# Reading an antibody interface on a DUF1870 protein

The surface this antibody covers is mostly helical. One long helix offers a mix of charged, polar and greasy side chains, and a nearby loop and further helical residues complete the patch. The target is a DUF1870 domain-containing protein from Halomonadaceae, and the binder is an Fv, made of heavy (VH) and light (VL) variable domains.

Target sequence: MNAKELQALRKMLMLDVSEAAEIIGGVSKRSWQYWEAGRSPVPDDVEDKMLGLLTQRQYLMDEIEAKLDKEGDTISVPFYVHHAEFSEANPGKGILPWRISQSVAAELYANNLVNLK

Starting design: VH: EVQLVQSGAEVKKPGSSVKVSCKASGGSFRFSVISWVRQAPGQGLEWMGVIYIVLDYANYAQKFQGRVTITADESTSTAYMELSSLRSEDTAVYYCARNLLESLYFQYWGQGTLVTVSS VL: NFMLTQPHSVSESPGKTVTISCTRSSGAFSSGNLQWYQQRPGSAPTTVIYEAKKRPSGVPDRFSGSIDSSSNSASLTISGLKTEDEADYYCQSYDALLWITVFGGGTKLTVL

Predicted complex (target, then binder):
Amino acid sequence: MNAKELQALRKMLMLDVSEAAEIIGGVSKRSWQYWEAGRSPVPDDVEDKMLGLLTQRQYLMDEIEAKLDKEGDTISVPFYVHHAEFSEANPGKGILPWRISQSVAAELYANNLVNLK
Amino acid sequence: EVQLVQSGAEVKKPGSSVKVSCKASGGSFRFSVISWVRQAPGQGLEWMGVIYIVLDYANYAQKFQGRVTITADESTSTAYMELSSLRSEDTAVYYCARNLLESLYFQYWGQGTLVTVSS
Amino acid sequence: NFMLTQPHSVSESPGKTVTISCTRSSGAFSSGNLQWYQQRPGSAPTTVIYEAKKRPSGVPDRFSGSIDSSSNSASLTISGLKTEDEADYYCQSYDALLWITVFGGGTKLTVL
């Protein structure tokens, strides 16, 4: 994984730099920024974590797409702007499920497959 | 080739806590997803929670939220499940189970750990 | 989250075919979020079907799985029943929003 691929995946997952640095990198924000700037190589374990998150994202895409095929009607998917709202609706759930839910909801809306609520 | 070996049986009093270990050998521990599943006598399988080891992210079934803690130690390739405020209905066999990051099925299971809660 | 509902027990004669159902109360089954496990007394579960219809190595082809999207249900079919198939069978699915796993209540298969 190169620097541009890392930045592209982070943005697609809707993670901000501080979240990615802490949760995925286990490093400072500055260290993560060096990876995205191409000043340091992306560690192999960071690449594996990012690809693992894409797998979780795909599971959610597949489930909502299966629901769309089953329902036959327009469905609304929640979009939680803040983690606190996600956590209130889904107690004990952390940043990663929340950000993946945002990422999937945004993509499906952009493709005219769902409404957001 | 992957093996999960759990700690031995335990007898506990109501109100106490238990911590069960699950040592993995073979494969990459860091990229494992370890779930804990219990089975009360004569009952079905009950998923308790999971740790995504590489993400250092634990997640729990709502029923156990606040009573269960799942952790991992990469230096020893060992996952742990701690259940607090034990009751007699927590008497069960506790399994650890592993899936790969790219799958949702439990390919490897530990041998199980009997936890008995009695006065 | 959702529930998975299975019949409590099923029985059939050796050489015959049995089908075990699993109904998901909300959300939808996808090809990736349905698994089946076999458990014999005193043993840990083992996988017999993963990703709706795939068999792990060593599982005979008389075990098959399917999904019916219209009823949001899944089926494990065992043909050519053998006495060794007598076990408890569990379906399992995944809530991809919440990252949680759900098991069905289990089905006791008796081979008479």
């Amino acid at each position: 994984m190169n620097a541009k691929e890392l930045q592209a995946l982070r943005k697609m997952l809707m993670l901000d730099v501080s979240e990615a640095a802490e949760i995925i990198g286990g490093v400072s924000k500055r260290s993560w920024q060096y990876w995205e700037a191409g000043r340091s190589p992306v560690p192999d374990d960071v690449e594996d974590k990012m690809l693992g998150l894409l797998t979780q994202r795909q599971y959610l895409m597949d489930e909502i797409e299966a629901k769309l095929d089953k329902e036959g009607d327009t469905i609304s998917v929640p979009f939680y702007v803040h983690h606190a709202e996600f956590s209130e609706a889904n107690p004990g759930k952390g940043i990663l499920p929340w950000r993946i839910s945002q990422s999937v909801a945004a993509e499906l809306y952009a493709n005219n497959l769902v409404n957001l609520k | 080739e992957v093996q999960l070996v759990q700690s031995g049986a335990e007898v506990k009093k109501p109100g106490s806590s238990v911590k069960v270990s699950c040592k993995a050998s073979g494969g990459s521990f860091r990229f494992s997803v370890i779930s804990w599943v219990r089975q009360a006598p004569g009952q079905g399988l009950e998923w308790m929670g999971v740790i995504y080891i590489v993400l250092d992210y634990a997640n729990y079934a709502q029923k156990f939220q606040g009573r269960v803690t799942i952790t991992a130690d990469e230096s020893t390739s060992t996952a742990y499940m701690e259940l607090s405020s034990l009751r007699s209905e927590d008497t069960a066999v506790y399994y650890c189970a592993r899936n790969l990051l790219e799958s949702l099925y439990f390919q490897y299971w530990g041998q199980g750990t009997l936890v008995t809660v009695s006065s | 989250n959702f529930m998975l509902t299975q019949p409590h027990s099923v029985s059939e004669s050796p050489g015959k075919t049995v089908t075990i159902s699993c109904t998901r109360s909300s959300g939808a089954f996808s090809s990736g979020n349905l698994q089946w496990y076999q458990q014999r007394p005193g043993s840990a579960p083992t996988t017999v079907i993963y990703e709706a219809k795939k068999r792990p190595s060593g599982v005979p082809d008389r075990f098959s799985g399917s999904i019916d999207s219209s009823s949001n249900s899944a089926s494990l079919t065992i043909s050519g029943l053998k006495t060794e198939d007598e076990a408890d069978y569990y379906c399992q699915s995944y809530d991809a929003l919440l990252w949680i796993t759900v098991f069905g209540g289990g089905t006791k298969l008796t081979v008479l």

All structures and binding effects here come from computation, not measurement. Each variant is compared with the baseline, the best design up to that point. Binder residues carry a VH or VL label, and unlabelled ones belong to the target. Numbering runs sequentially along each chain rather than following an antibody scheme.

## The VL loops and VH CDR-H2

VL D95, in CDR-L3, sits close to target E63, another negative charge. Is VL D95A likely to harm binding?

Prediction: Yes, it is likely harmful, and the starting design remains the baseline. Alanine only grazes E63. VH Y52 gains contact with Q56, while VL S30 loses D62. Removing a repulsion ought to help, so the aspartate may have another role, perhaps in shaping its loop.

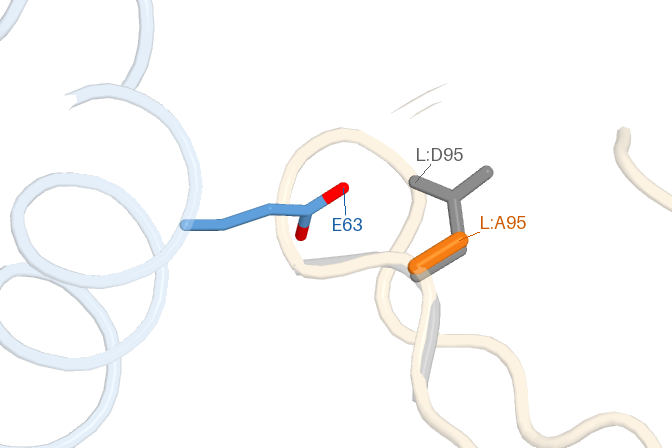
VL D95A beside target E63, with the old side chain in gray, the new one in orange and target residues in blue. Throughout, dashed lines are the polar contacts of just the one model drawn; the text follows the consensus of the predictions, so the two can differ.

VH Y57, in CDR-H2, lies against G94 and P97 and hydrogen-bonds to the G94 backbone. VL F29, in CDR-L1, just brushes A66. Does the VH Y57A/VL F29M variant bind less well than the baseline?

Prediction: Yes, less well. Neither new residue holds a steady contact. VH L55 picks up G52, but packing is lost between VH N59 and K93, VL S30 and D62, and VL W99 and L96. The missing tyrosine is a plausible cause, though the two edits cannot be separated.

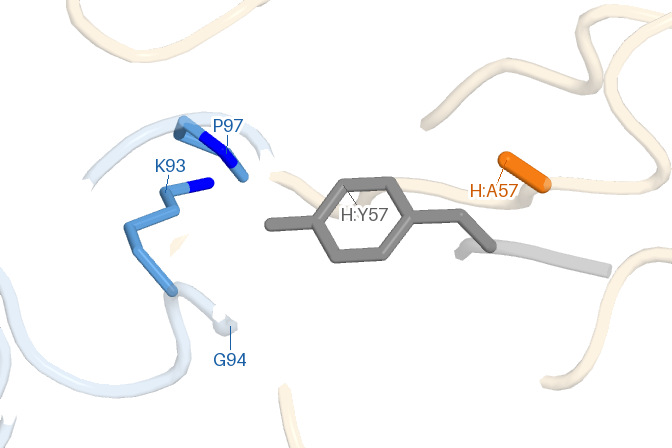
VH Y57A with target K93, G94 and P97.

VL L97, in CDR-L3, makes glancing contact with L60, F86, P97 and S101. True or false: would VL L97I favor binding relative to the baseline?

Prediction: False; it would disfavor binding. Isoleucine settles against L60 and F86, VH Y52 meets Q56, and VH L101 meets G52. However, VH Y57 loses its hydrogen bond to G94. Branching closer to the backbone may nudge the interface in a way that costs more than the added packing returns.

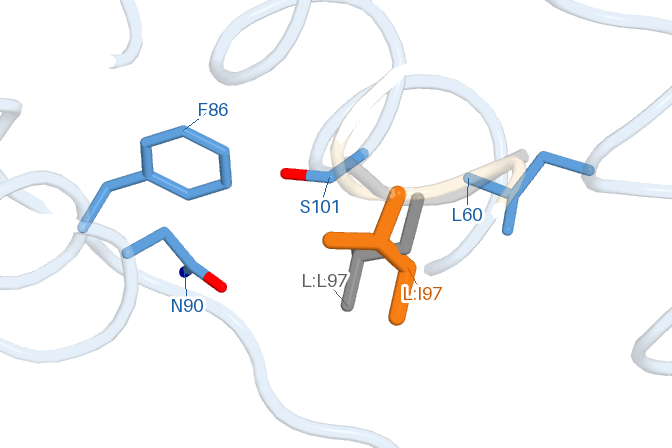
VL L97I with target L60, F86, N90 and S101.

VL A28, in CDR-L1, rests against A66 and K67 on the long helix. How, does VL A28H change binding?

Prediction: It erodes binding. Histidine keeps K67 but gives up A66, which suggests that a methyl group fits this close approach better than a polar ring.

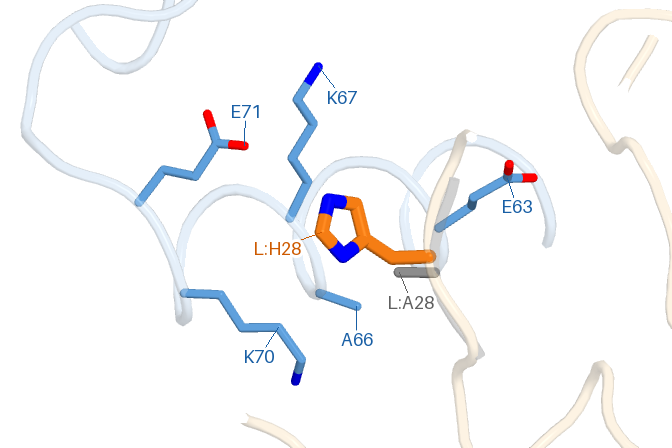
VL A28H with target E63, A66, K67, K70 and E71.

VL W99, in CDR-L3, spreads its rings across target Q56, L96, P97 and I100. With VL W99S, does the binder become less sticky toward the target?

Prediction: Yes, less sticky. The antibody adopts a different pose, in which the serine lies against E63. Such a small side chain probably cannot hold the original arrangement, where tryptophan links the long helix to a neighboring hydrophobic patch.

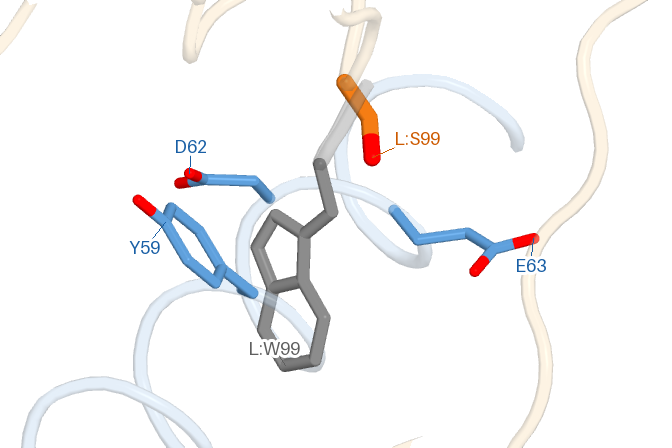
VL W99S with target Y59, D62 and E63, the baseline binder overlaid on the variant's pose.

VL W99Y replaces the same tryptophan, with its contacts to target Q56, L96, P97 and I100, by another aromatic residue. Is this edit likely to be harmful?

Prediction: Yes, likely very harmful. No reliable bound arrangement emerges. Tyrosine fares worse than serine, so neither size nor aromatic character alone accounts for the pattern. The site may depend on the particular shape of tryptophan's fused rings.

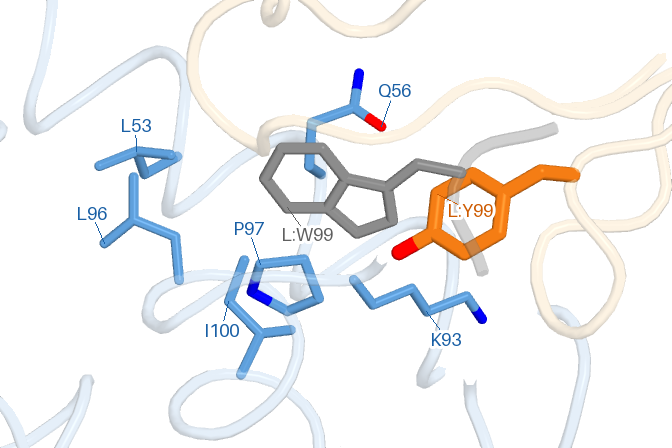
VL W99Y with target Q56, L96, P97 and I100 among the surrounding residues.

## CDR-H3 and CDR-L3 around target Y59 and L60

VH L101, in CDR-H3, skims T55, Q56 and Y59. Does the VH L101I variant bind less well than the baseline, which is still the starting design?

Prediction: No, it binds better, and VH L101I joins the baseline. Isoleucine nestles against G52, and its backbone hydrogen-bonds to Y59. VH L55 also reaches G52, while VL S30 loses D62. Glycine leaves room on a helix surface, and isoleucine's shape may fill it while positioning the loop's backbone for Y59.

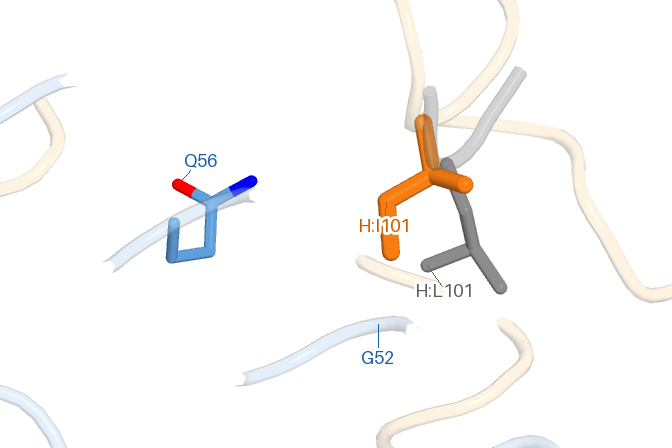
VH L101I with target G52 and Q56.

In this baseline, VL L97 leans on L60, and its CDR-L3 neighbor VL I100 is only just in reach of K93. True or false: would VL L97F/I100V favor binding?

Prediction: True, and both edits are carried forward. Phenylalanine contacts target P78, Y80, F86 and S101, valine stays at the fringe of K93, and VH Y57 gains L96. A flat ring plausibly suits this aromatic-rich patch in a way that isoleucine does not. Neither edit is tested alone, however, so the credit belongs to the pair.

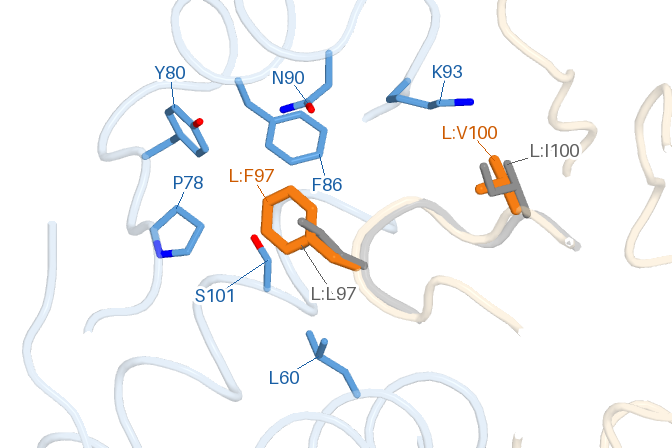
VL L97F/I100V with target L60, P78, Y80, F86, N90, K93 and S101.

VH N99, in CDR-H3, has no lasting contact with the target. Briefly, what does VH N99R do to binding?

Prediction: It boosts binding, and the edit enters the baseline. Arginine itself only brushes Y59. Elsewhere, VL A28 gains K70, VL S30 recovers D62, and VL F97 trades Y80 for L60. The effect may be indirect, through how the loops sit, but the contacts do not settle it.

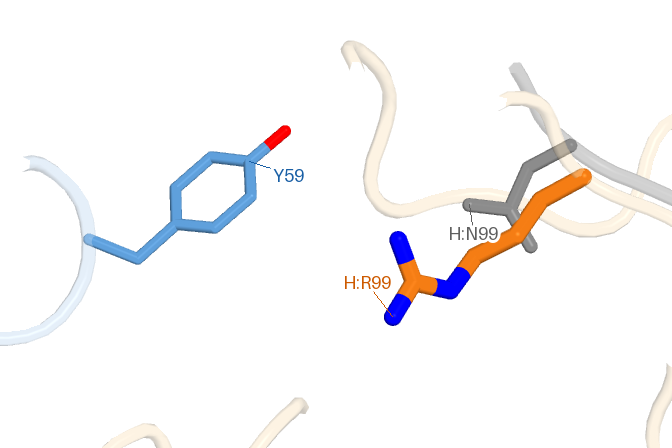
VH N99R with target Y59.

VH E102, in CDR-H3, hydrogen-bonds to Y59 through its backbone, and VL W99 still covers target Q56, L96, P97 and I100. Does VH E102Q/VL W99L make the binder less sticky?

Prediction: Yes, far less sticky, so the baseline stands. Glutamine preserves the backbone bond, but leucine retains only P97. VH Y57 loses its bond to G94, and the backbone bond of VH I101 moves from Y59 to Q56. This fits the other replacements of VL W99, although a cost from VH E102Q cannot be excluded.

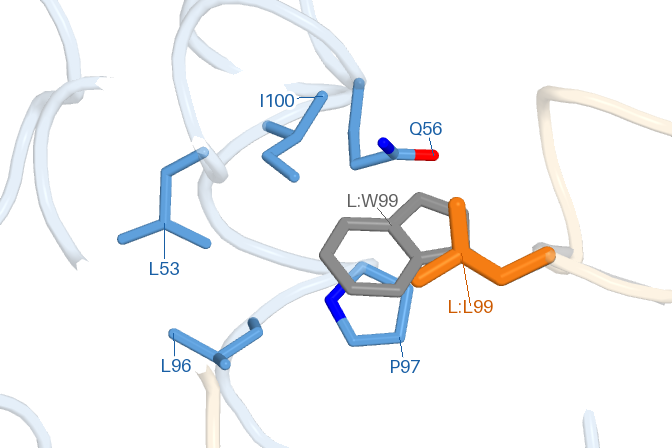
VL W99L with target L53, Q56, L96, P97 and I100.

VL S31, in CDR-L1, makes no consistent target contact, whereas VL F97 sits among L60, P78, F86 and S101. Is VL S31R/F97P likely to hurt binding?

Prediction: Yes, likely severely. The modelled complex is too uncertain for its contacts to be read. Proline removes the aromatic ring and constrains the CDR-L3 backbone, while arginine adds bulk and charge to CDR-L1. Either or both could be responsible.

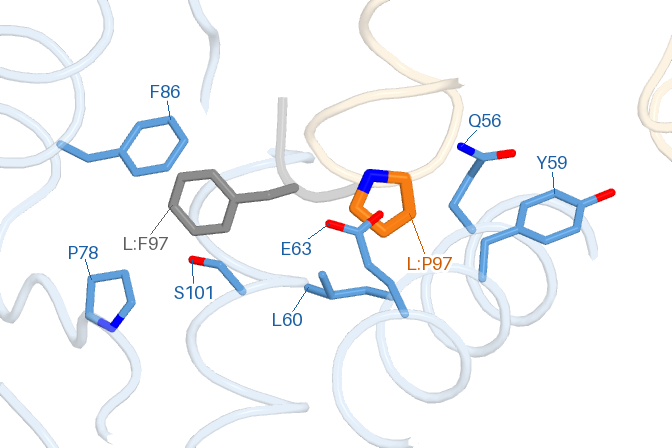
VL F97P overlaid on the baseline pose, with target residues including L60, P78, F86 and S101.

## The VH loops along target D48 to Y59

VH L55, in CDR-H2, lies across K49, G52 and L53. Farther along the helix, VL A28 now touches A66 and K70. Does the VH L55K/VL A28H variant bind less well than the baseline?

Prediction: Yes, much less well, with no dependable placement on the target. Lysine would bring a positive charge to a largely nonpolar contact beside K49. VL A28H is also unfavorable alone in the starting design, so both edits may contribute.

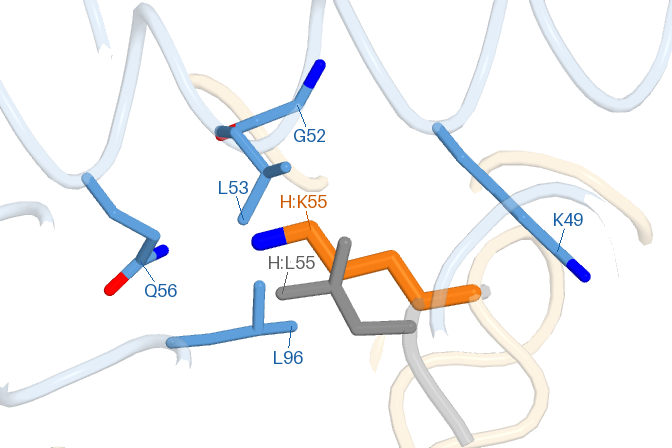
VH L55K with target K49, G52, L53, Q56 and L96.

VH F31, in CDR-H1, rests on D48. True or false: would VH F31K favor binding over the baseline?

Prediction: False; binding would be about the same, and the edit is not kept. Lysine forms no steady contact, despite the opposite charge on D48. The phenylalanine contact seems to matter little, and a nearby acid does not guarantee a salt bridge.

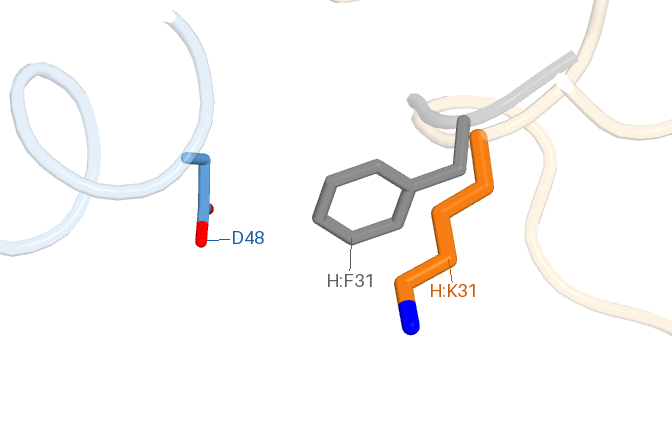
VH F31K with target D48.

VH I101 fits against G52 and bonds to Y59 through its backbone. In short, how does VH I101T alter binding?

Prediction: It weakens binding, so isoleucine stays. Threonine keeps the backbone bond but loses G52, and VL F97 slips off L60. Both side chains branch near the backbone, so branching alone appears insufficient. Together with the leucine comparison, this suggests that shape and nonpolar bulk both count.

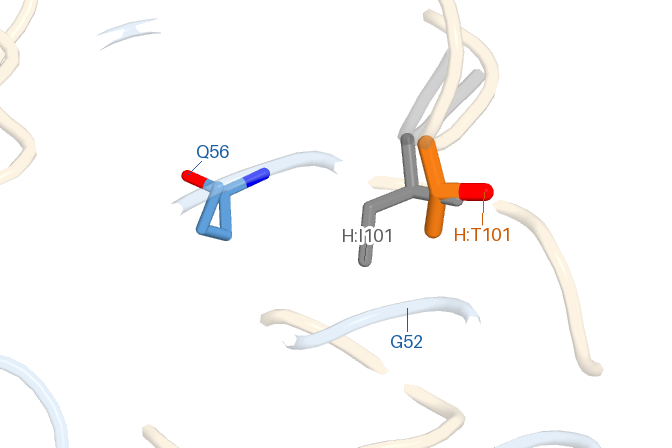
VH I101T with target G52 and Q56.

VH V54, in CDR-H2, touches D48 and K49. With VH V54K, is the binder less sticky toward the target?

Prediction: Yes, less sticky. Lysine keeps both contacts and adds a hydrogen bond to the D48 backbone, but VH F31 loses D48 and VH Y52 loses Q56. The new bond may not repay the disturbed packing and the positive charge placed near K49.

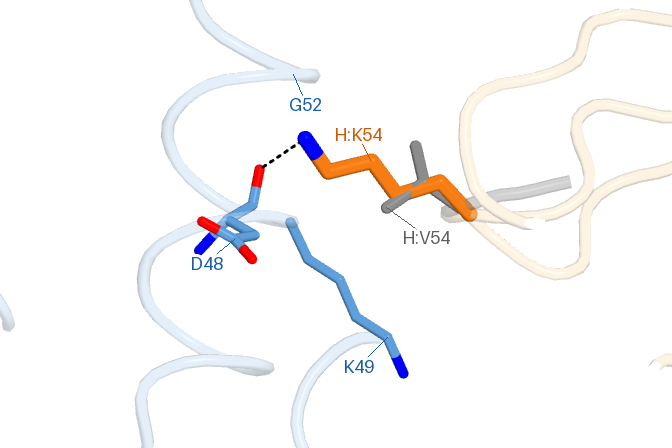
VH V54K with target D48, K49 and G52.

## The whole interface

The best design overall carries VH N99R/L101I and VL L97F/I100V. It is predicted to bind far better than the start, and its interface is modelled with confidence.

Final design: VH: EVQLVQSGAEVKKPGSSVKVSCKASGGSFRFSVISWVRQAPGQGLEWMGVIYIVLDYANYAQKFQGRVTITADESTSTAYMELSSLRSEDTAVYYCARRLIESLYFQYWGQGTLVTVSS VL: NFMLTQPHSVSESPGKTVTISCTRSSGAFSSGNLQWYQQRPGSAPTTVIYEAKKRPSGVPDRFSGSIDSSSNSASLTISGLKTEDEADYYCQSYDAFLWVTVFGGGTKLTVL

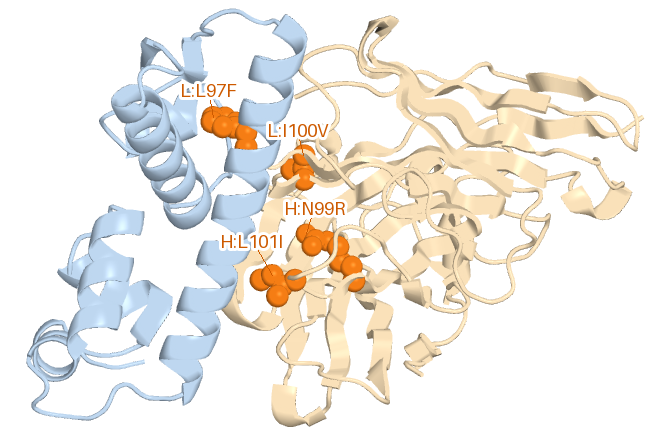
The final complex, with the target in pale blue, the binder in pale orange and side chains that differ from the start as orange spheres.

The predictions favor hydrophobic side chains of particular shapes at the center of this interface. Tryptophan at VL 99 spans target Q56, L96, P97 and I100, and every variant replacing it fares worse. Phenylalanine at VL 97, introduced with valine at VL 100, reaches target L60, P78, F86 and S101. Isoleucine at VH 101 covers G52, while the backbone of VH 101 to 103 hydrogen-bonds to Y59. Arginine is favored at VH 99, for reasons that remain unclear.

Around that center, the predictions favor keeping a small alanine at VL 28, aspartate at VL 95 despite nearby E63, and valine at VH 54. Paired edits also point to keeping leucine at VH 55 and tyrosine at VH 57, whereas VH 31 looks more tolerant. They argue against lysine beside target K49, against proline at VL 97 combined with arginine at VL 31, and against assuming that a similar side chain is a safe substitute: swapping leucine for isoleucine is predicted to help at VH 101 and to hurt at VL 97.